Engineer: We have a 65-residue minibinder against a zinc-finger-containing protein from Paenibacillus.

Target: MDADPTGPCTLHEAWHAGEVTNTTHNPQGGINMNVNCTYCGNPAGCMSSKEWYGRDYGSNIYYCRPCDAYVGTHKGSFTPLGTLANKELRALRSKAHAVIDPYWRRMGYNRKTVYRLLGEYMGTAPNDTHIGMFNNEQCQKVIDGFQAFMKKPVKTG

Starting binder: MSKYKLSEEEQDEIIEDVLRVLKRKGYDESRDVIIDVAYDIFAIMFPEAEDSELYELASELYDKL

Here is the predicted structure of the unmutated complex.
């Protein structure tokens, strides 16, 4: 996965003809190419990290005010890190981290092993086993059952 | 420990930015919300860091509160 080099202007044309590639294009005059709100489907707005945080981190944020959802980009980029996430989803993702991370931070497991076991529990491929990509139901599944899954008979890797 | 270290002043500045976002959005200052916003900032600052490293930085920032 490459962070794009982000020519700001080239990203502005994302809506073009039928396919917004993409890649990376977009209507930077606020409305962005391809980046639509996950919840209502309308085009997301875009603003700089300076406007969003009050300090210039060199990145951009796509947002949807009616849904209270947003997602950022890497520094110097207009490529979103993922889909827009609302407050509830973001809180669920933080809770999922709080359930998973103790296993490798404090309980002696190797981090890669924990995330492999997470993928087994969730039924997700390794490239899709990132909490930042999980939807509400996936986060809830981690919160509700990952600890019980880890207590089952030994799983070899 | 983490190979990503912040001075106390840098942590204070990021805390200010996190709280500014929370106030503008009308969010409460619960742990999950603070960590989520801090995580996003750290992802920008440390693009090579793994998700777990970013979450650790955000958790440490929260613990400073």

How does it sit?

Analyst: All structures and outcomes here are predictions, untested by experiment. The binder's first helix lies against target Trp52 to Tyr57, with binder Glu13, Glu16 and Asp17 around target Arg55. The following loop meets target Asp68 and Arg90, the second helix spans target Tyr57 and Ser94, and the third reaches target His97, Arg105 and Arg111. Each mutant is compared with the template, the best design so far.

Engineer: What's your verdict on Asp40His: a help, a hindrance, or neither?

Analyst: A large predicted hindrance. Binder Asp40, in the second helix, only grazes target Tyr53 and Tyr70, yet the mutant cannot be placed reliably. Losing a negative charge near target Arg90 may be the cause.

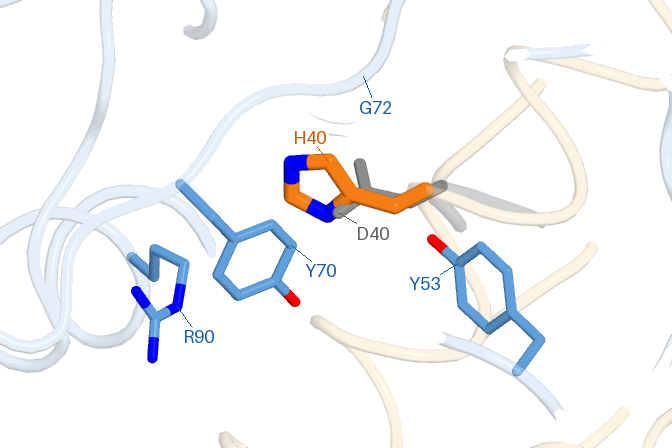
Asp40His, with the old side chain gray, the new one orange, and target Tyr53, Tyr70 and Arg90 blue. Here and below, any dashes link polar atoms that lie close in one sampled model; only those that persist from model to model count as bonds in the text.

Engineer: I'm thinking about Lys25Tyr with Glu56Tyr. Worth it?

Analyst: Probably not; binding is predicted to fall sharply. Binder position 25, in the first helix, still touches target Trp52, and 56, in the third, still touches target Arg105. The lost charges may matter, but these contacts don't explain the drop or single out either edit.

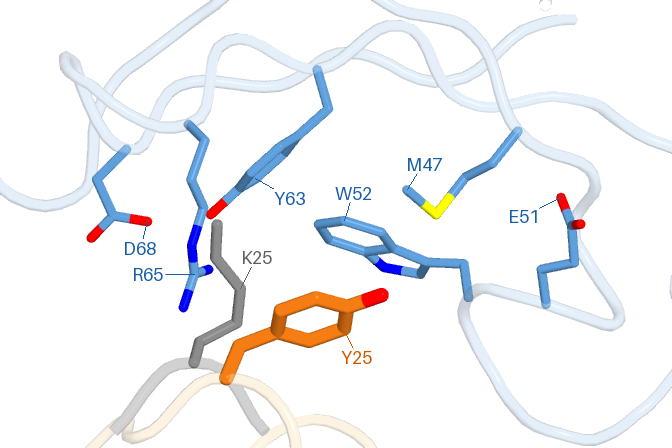
Lys25Tyr with target Trp52, Tyr63 and Asp68.

Engineer: Up, down, or flat for Ile14Met with Arg31Met?

Analyst: Far down, in the prediction. Binder Ile14, in the first helix, just brushes target Tyr57, and binder Arg31, in the second, has no lasting contact. The mutant has no dependable placement, perhaps because the binder's own fold is disturbed.

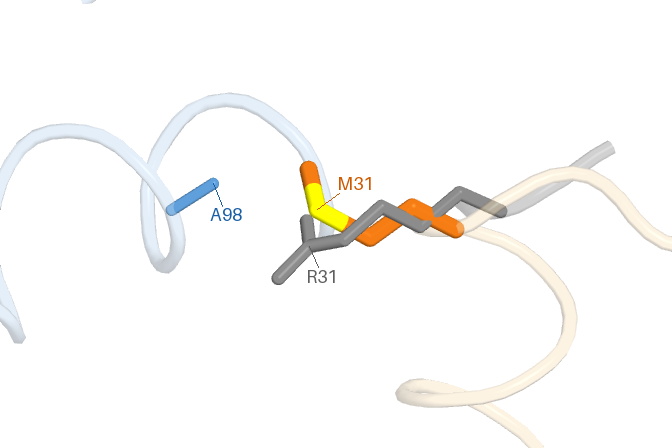
Arg31Met with target Ala98.

Engineer: Does Arg20Val give better affinity than the template?

Analyst: No, much poorer predicted affinity. Although near the like-charged target Arg55, this first-helix arginine hydrogen-bonds to the backbone of target Tyr53 and rests on Gly54. Valine's side chain cannot make that bond and suits helices less, which may be why the mutant's placement is uncertain.

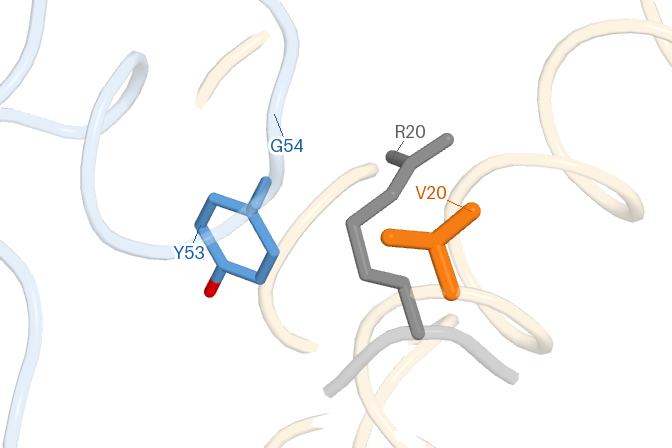
Arg20Val with target Tyr53 and Gly54.

Engineer: Is the binder worse after Tyr27Trp?

Analyst: No, it is predicted to bind far better, and becomes the template. The loop tyrosine hydrogen-bonds to target Asp68 and Arg90 and lies against both and Lys87. Tryptophan gives up the Arg90 bond, keeps the rest and adds target Tyr70 and Asn86, so its larger ring probably fills the site better. Binder Asp40 also gains a salt bridge to target Arg90.

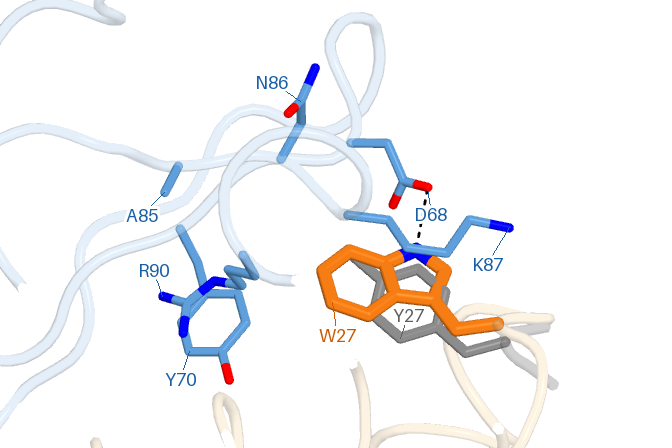
Tyr27Trp with target Asp68, Tyr70, Asn86, Lys87 and Arg90.

Engineer: Rank Ser59Thr against the template. Which binds more strongly?

Analyst: Neither; the predictions look equivalent, so the template stays. The third-helix serine hydrogen-bonds to target Arg105, which threonine hardly reaches. A new salt bridge from binder Asp32 to target Lys95 may compensate.

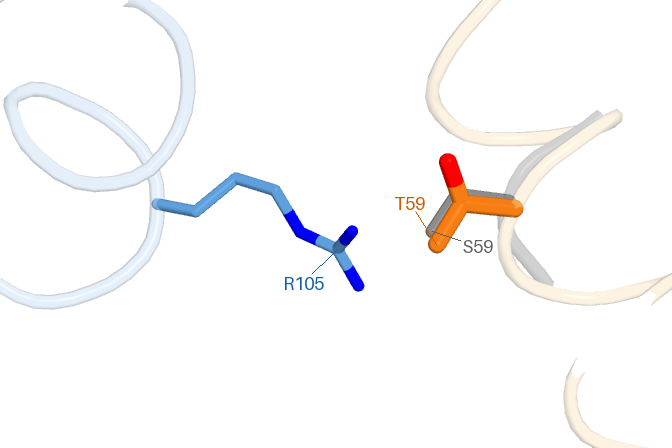
Ser59Thr with target Arg105.

Engineer: Is Lys25Leu a help, a hindrance, or neither?

Analyst: Neither, as modelled. Lysine touches target Trp52 and forms a salt bridge with Asp68; leucine lies against both and Tyr70. Binder Trp27 loses its bond to target Asp68, while binder Asp40 gains one to target Tyr70. The exchanges seem to balance.

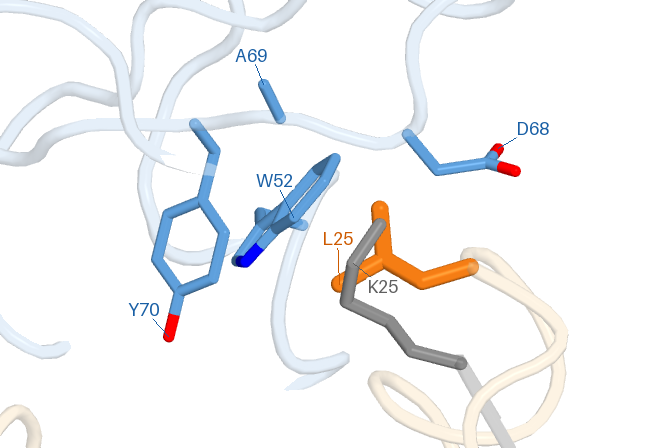
Lys25Leu with target Trp52, Asp68 and Tyr70.

Engineer: Would Asp32Phe be worth it?

Analyst: Not for binding; no change is expected. Both second-helix residues sit against target Ala91, Ser94 and Lys95, and phenylalanine bonds to Ser94 through its backbone. The ring finds no new partner.

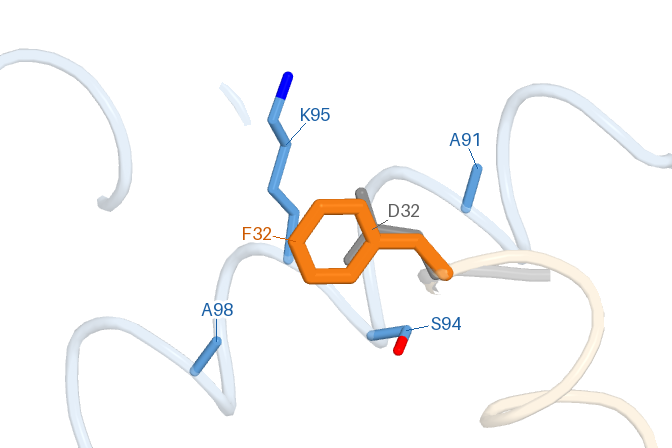
Asp32Phe with target Ala91, Ser94 and Lys95.

Engineer: Up, down, or flat: how does Asp51Glu affect binding?

Analyst: Up, by prediction, and this is the new template. The third-helix aspartate touches target His130 and hydrogen-bonds to Tyr115 and the backbone of Ile131 and Gly132. Glutamate keeps all that and adds packing against target His97, Tyr115 and Ile131, plausibly through its extra carbon. Binder Asp32 also gains a salt bridge to target Lys95.

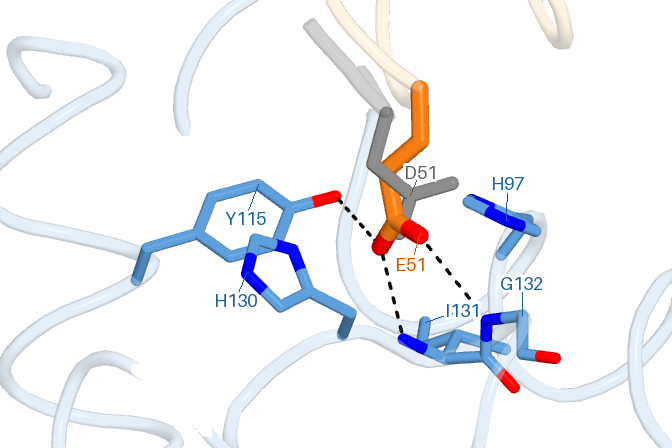
Asp51Glu with target His97, Tyr115, His130, Ile131 and Gly132.

Engineer: Does Lys25His improve affinity?

Analyst: No, computed affinity is poorer. Histidine stays on target Trp52, but leaves Tyr70 and replaces the Asp68 salt bridge with a hydrogen bond. Binder Glu51 also loses its bond to target Tyr115. Since leucine is tolerated here, shape or these wider shifts seem likelier causes than charge alone.

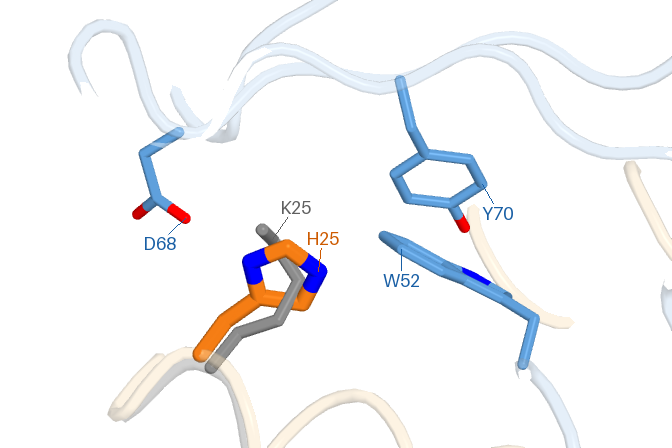
Lys25His with target Trp52, Asp68 and Tyr70.

Engineer: Is binding worse after Ile41Tyr with Ile44Val?

Analyst: Yes, far worse in the prediction. In the second helix, binder position 41 still meets target Tyr53 and Tyr57, while 44 keeps target Ser59 and Lys75 but loses Tyr57. The bulkier tyrosine may crowd this patch, though the two edits aren't separated.

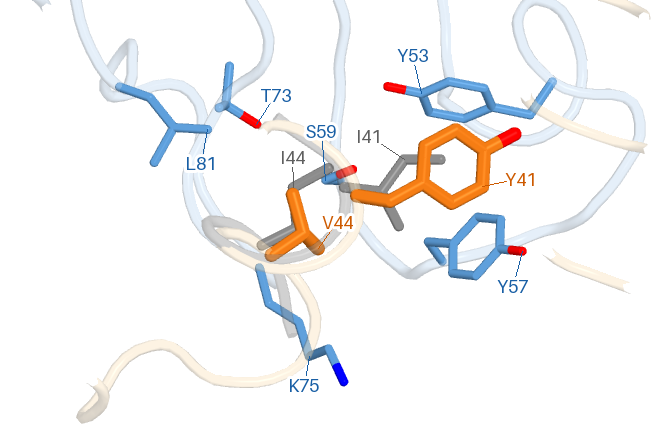
Ile41Tyr and Ile44Val with target Tyr53, Tyr57, Ser59 and Lys75.

Engineer: Which binds more strongly, Ile44Thr with Tyr55Gln, or the template?

Analyst: Neither; they are modelled as equivalent. Threonine leaves target Tyr57 and Ser59, keeps Lys75 and hydrogen-bonds to the Thr73 backbone. Binder Tyr55, in the third helix, covers target Ser94, His97, Ala98 and Asp101, whereas glutamine keeps only His97. The new bond may offset the lost packing.

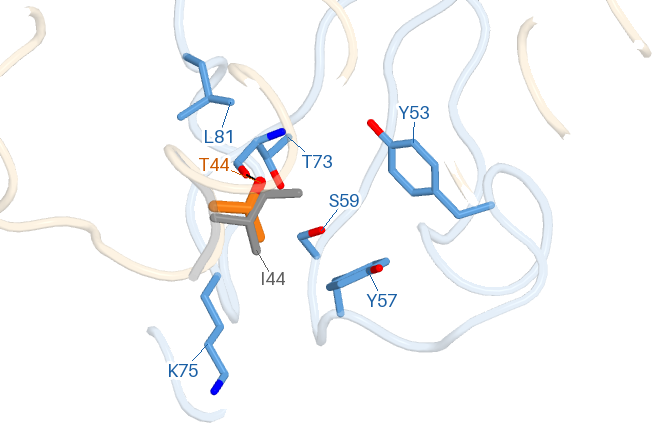
Ile44Thr with target Tyr57, Ser59, Thr73 and Lys75.

Engineer: Your verdict on Arg24Tyr: help, hindrance, or neither?

Analyst: Neither, really, in the prediction. The first-helix arginine rests on target Trp52 and bonds to its backbone. Tyrosine loses that bond but also reaches target Leu11, His12, Trp15 and His16. The broader contact brings no evident benefit, so arginine stays.

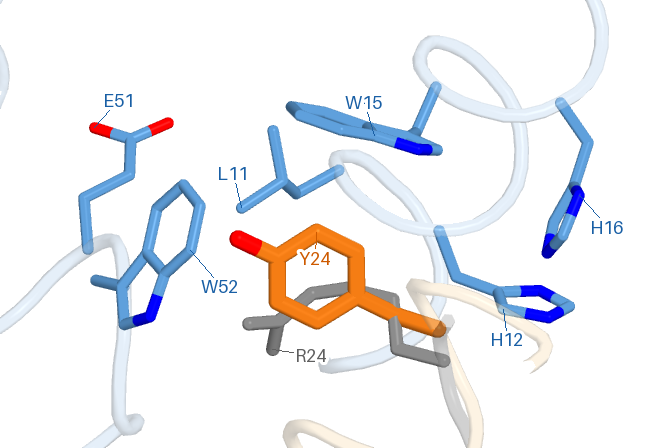
Arg24Tyr with target Leu11, His12, Trp15, His16 and Trp52.

Engineer: How about Val33Leu with Ile44Val? Worth it?

Analyst: Probably, yes. A gain in binding is predicted, and both enter the template. In the second helix, leucine keeps valine's contact with target Lys87 and adds Ala91. Binder Val44 meets target Tyr57, Ser59 and Lys75, as isoleucine does, and binder Glu56 gains a salt bridge to target Arg111. Leucine's reach may help, but neither edit is tested alone. Valine's presence here also makes Ile41Tyr the likelier cause of the earlier drop.

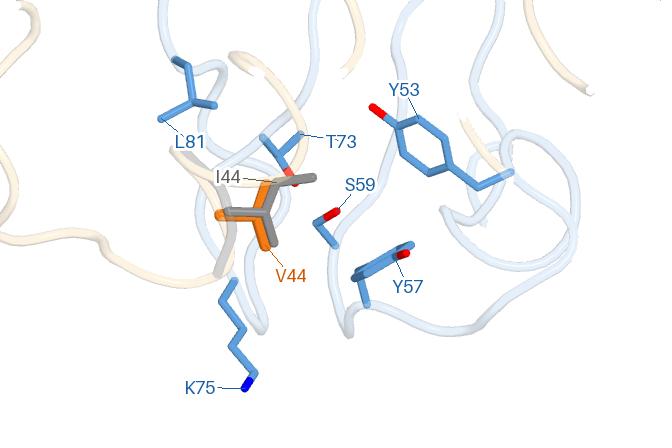
Ile44Val with target Tyr57, Ser59 and Lys75.

Engineer: Trp27Tyr with Asp40Asn: up, down, or flat?

Analyst: Down, as computed. Tyrosine hydrogen-bonds to target Asp68 and Arg90 but loses packing against Tyr70, Asn86 and Arg90. Asparagine trades the salt bridge with target Arg90 for a hydrogen bond to Tyr70. This fits tryptophan's earlier advantage, though asparagine's share is unknown.

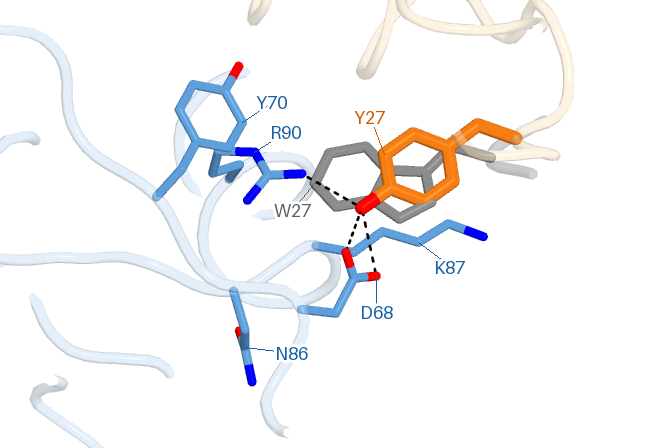
Trp27Tyr with target Asp68, Tyr70, Asn86, Lys87 and Arg90.

Engineer: Does Glu56Gln give better affinity?

Analyst: No, about equal predicted affinity. Glutamine stays against target Arg105 and loses the salt bridge to Arg111, suggesting that this bridge contributes little.

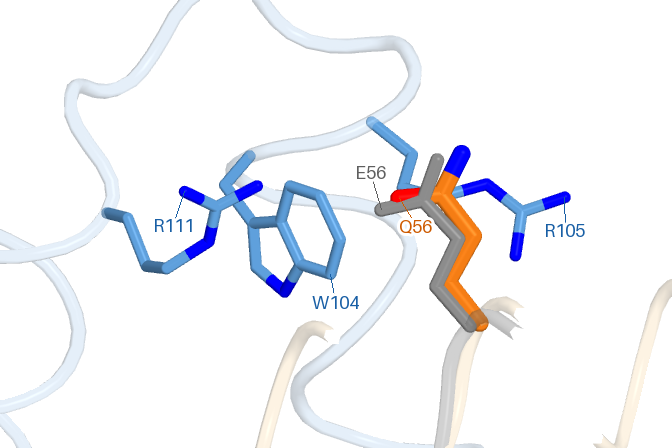
Glu56Gln with target Trp104, Arg105 and Arg111.

Engineer: Is the current template a worse binder after Arg24Tyr?

Analyst: No, it is expected to bind about the same. Tyrosine again reaches the patch around target Trp15, this time keeping arginine's bond to the Trp52 backbone. Binder Arg20 loses contact with target Gly54, which may offset any gain.

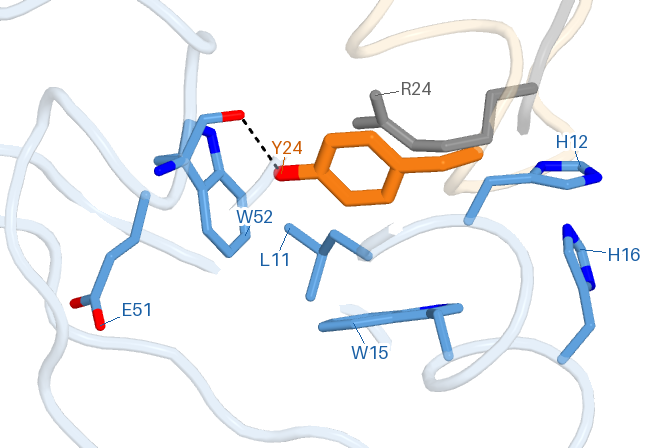
Arg24Tyr with target Leu11, His12, Trp15, His16 and Trp52.

Engineer: Which design is best overall?

Analyst: The one carrying Tyr27Trp, Val33Leu, Ile44Val and Asp51Glu. It is predicted to bind far better than the start, with a confidently modelled interface.

Its sequence: MSKYKLSEEEQDEIIEDVLRVLKRKGWDESRDLIIDVAYDIFAVMFPEAEESELYELASELYDKL

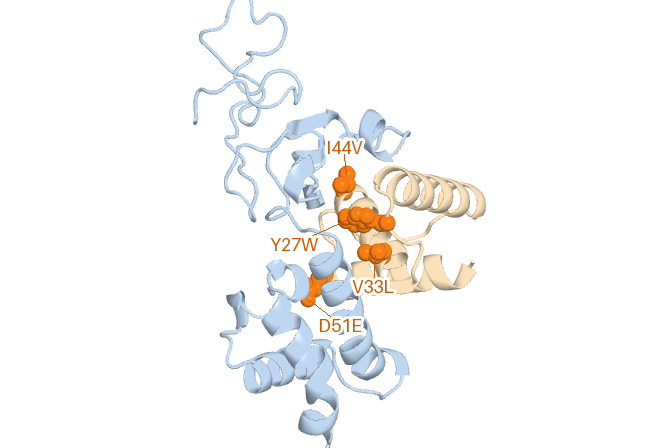
The final complex, with the target pale blue, the binder pale orange and side chains that differ from the start as orange spheres.

Engineer: So what does this target want from a binder?

Analyst: The predictions favor added packing that preserves polar anchors. The clearest cases are tryptophan at binder position 27, among target Asp68, Tyr70 and Arg90, and glutamate at 51, against target Tyr115 and the Ile131 and Gly132 backbone. They also favor aliphatic side chains along the second helix: binder Leu33 and Val44 as a pair, and probably Ile41. Binder Arg20 by the target Tyr53 backbone and binder Asp40 by target Arg90 look worth keeping. The acids around target Arg55 persist, though no edit tests them.

The predictions argue against valine at binder position 20, histidine at 25 or 40, and the pairs Lys25Tyr with Glu56Tyr, Ile14Met with Arg31Met, and Ile41Tyr with Ile44Val. Binder positions 24, 32, 56 and 59 accept the single edits tried without gain, so an extra contact alone is no reason to expect tighter binding.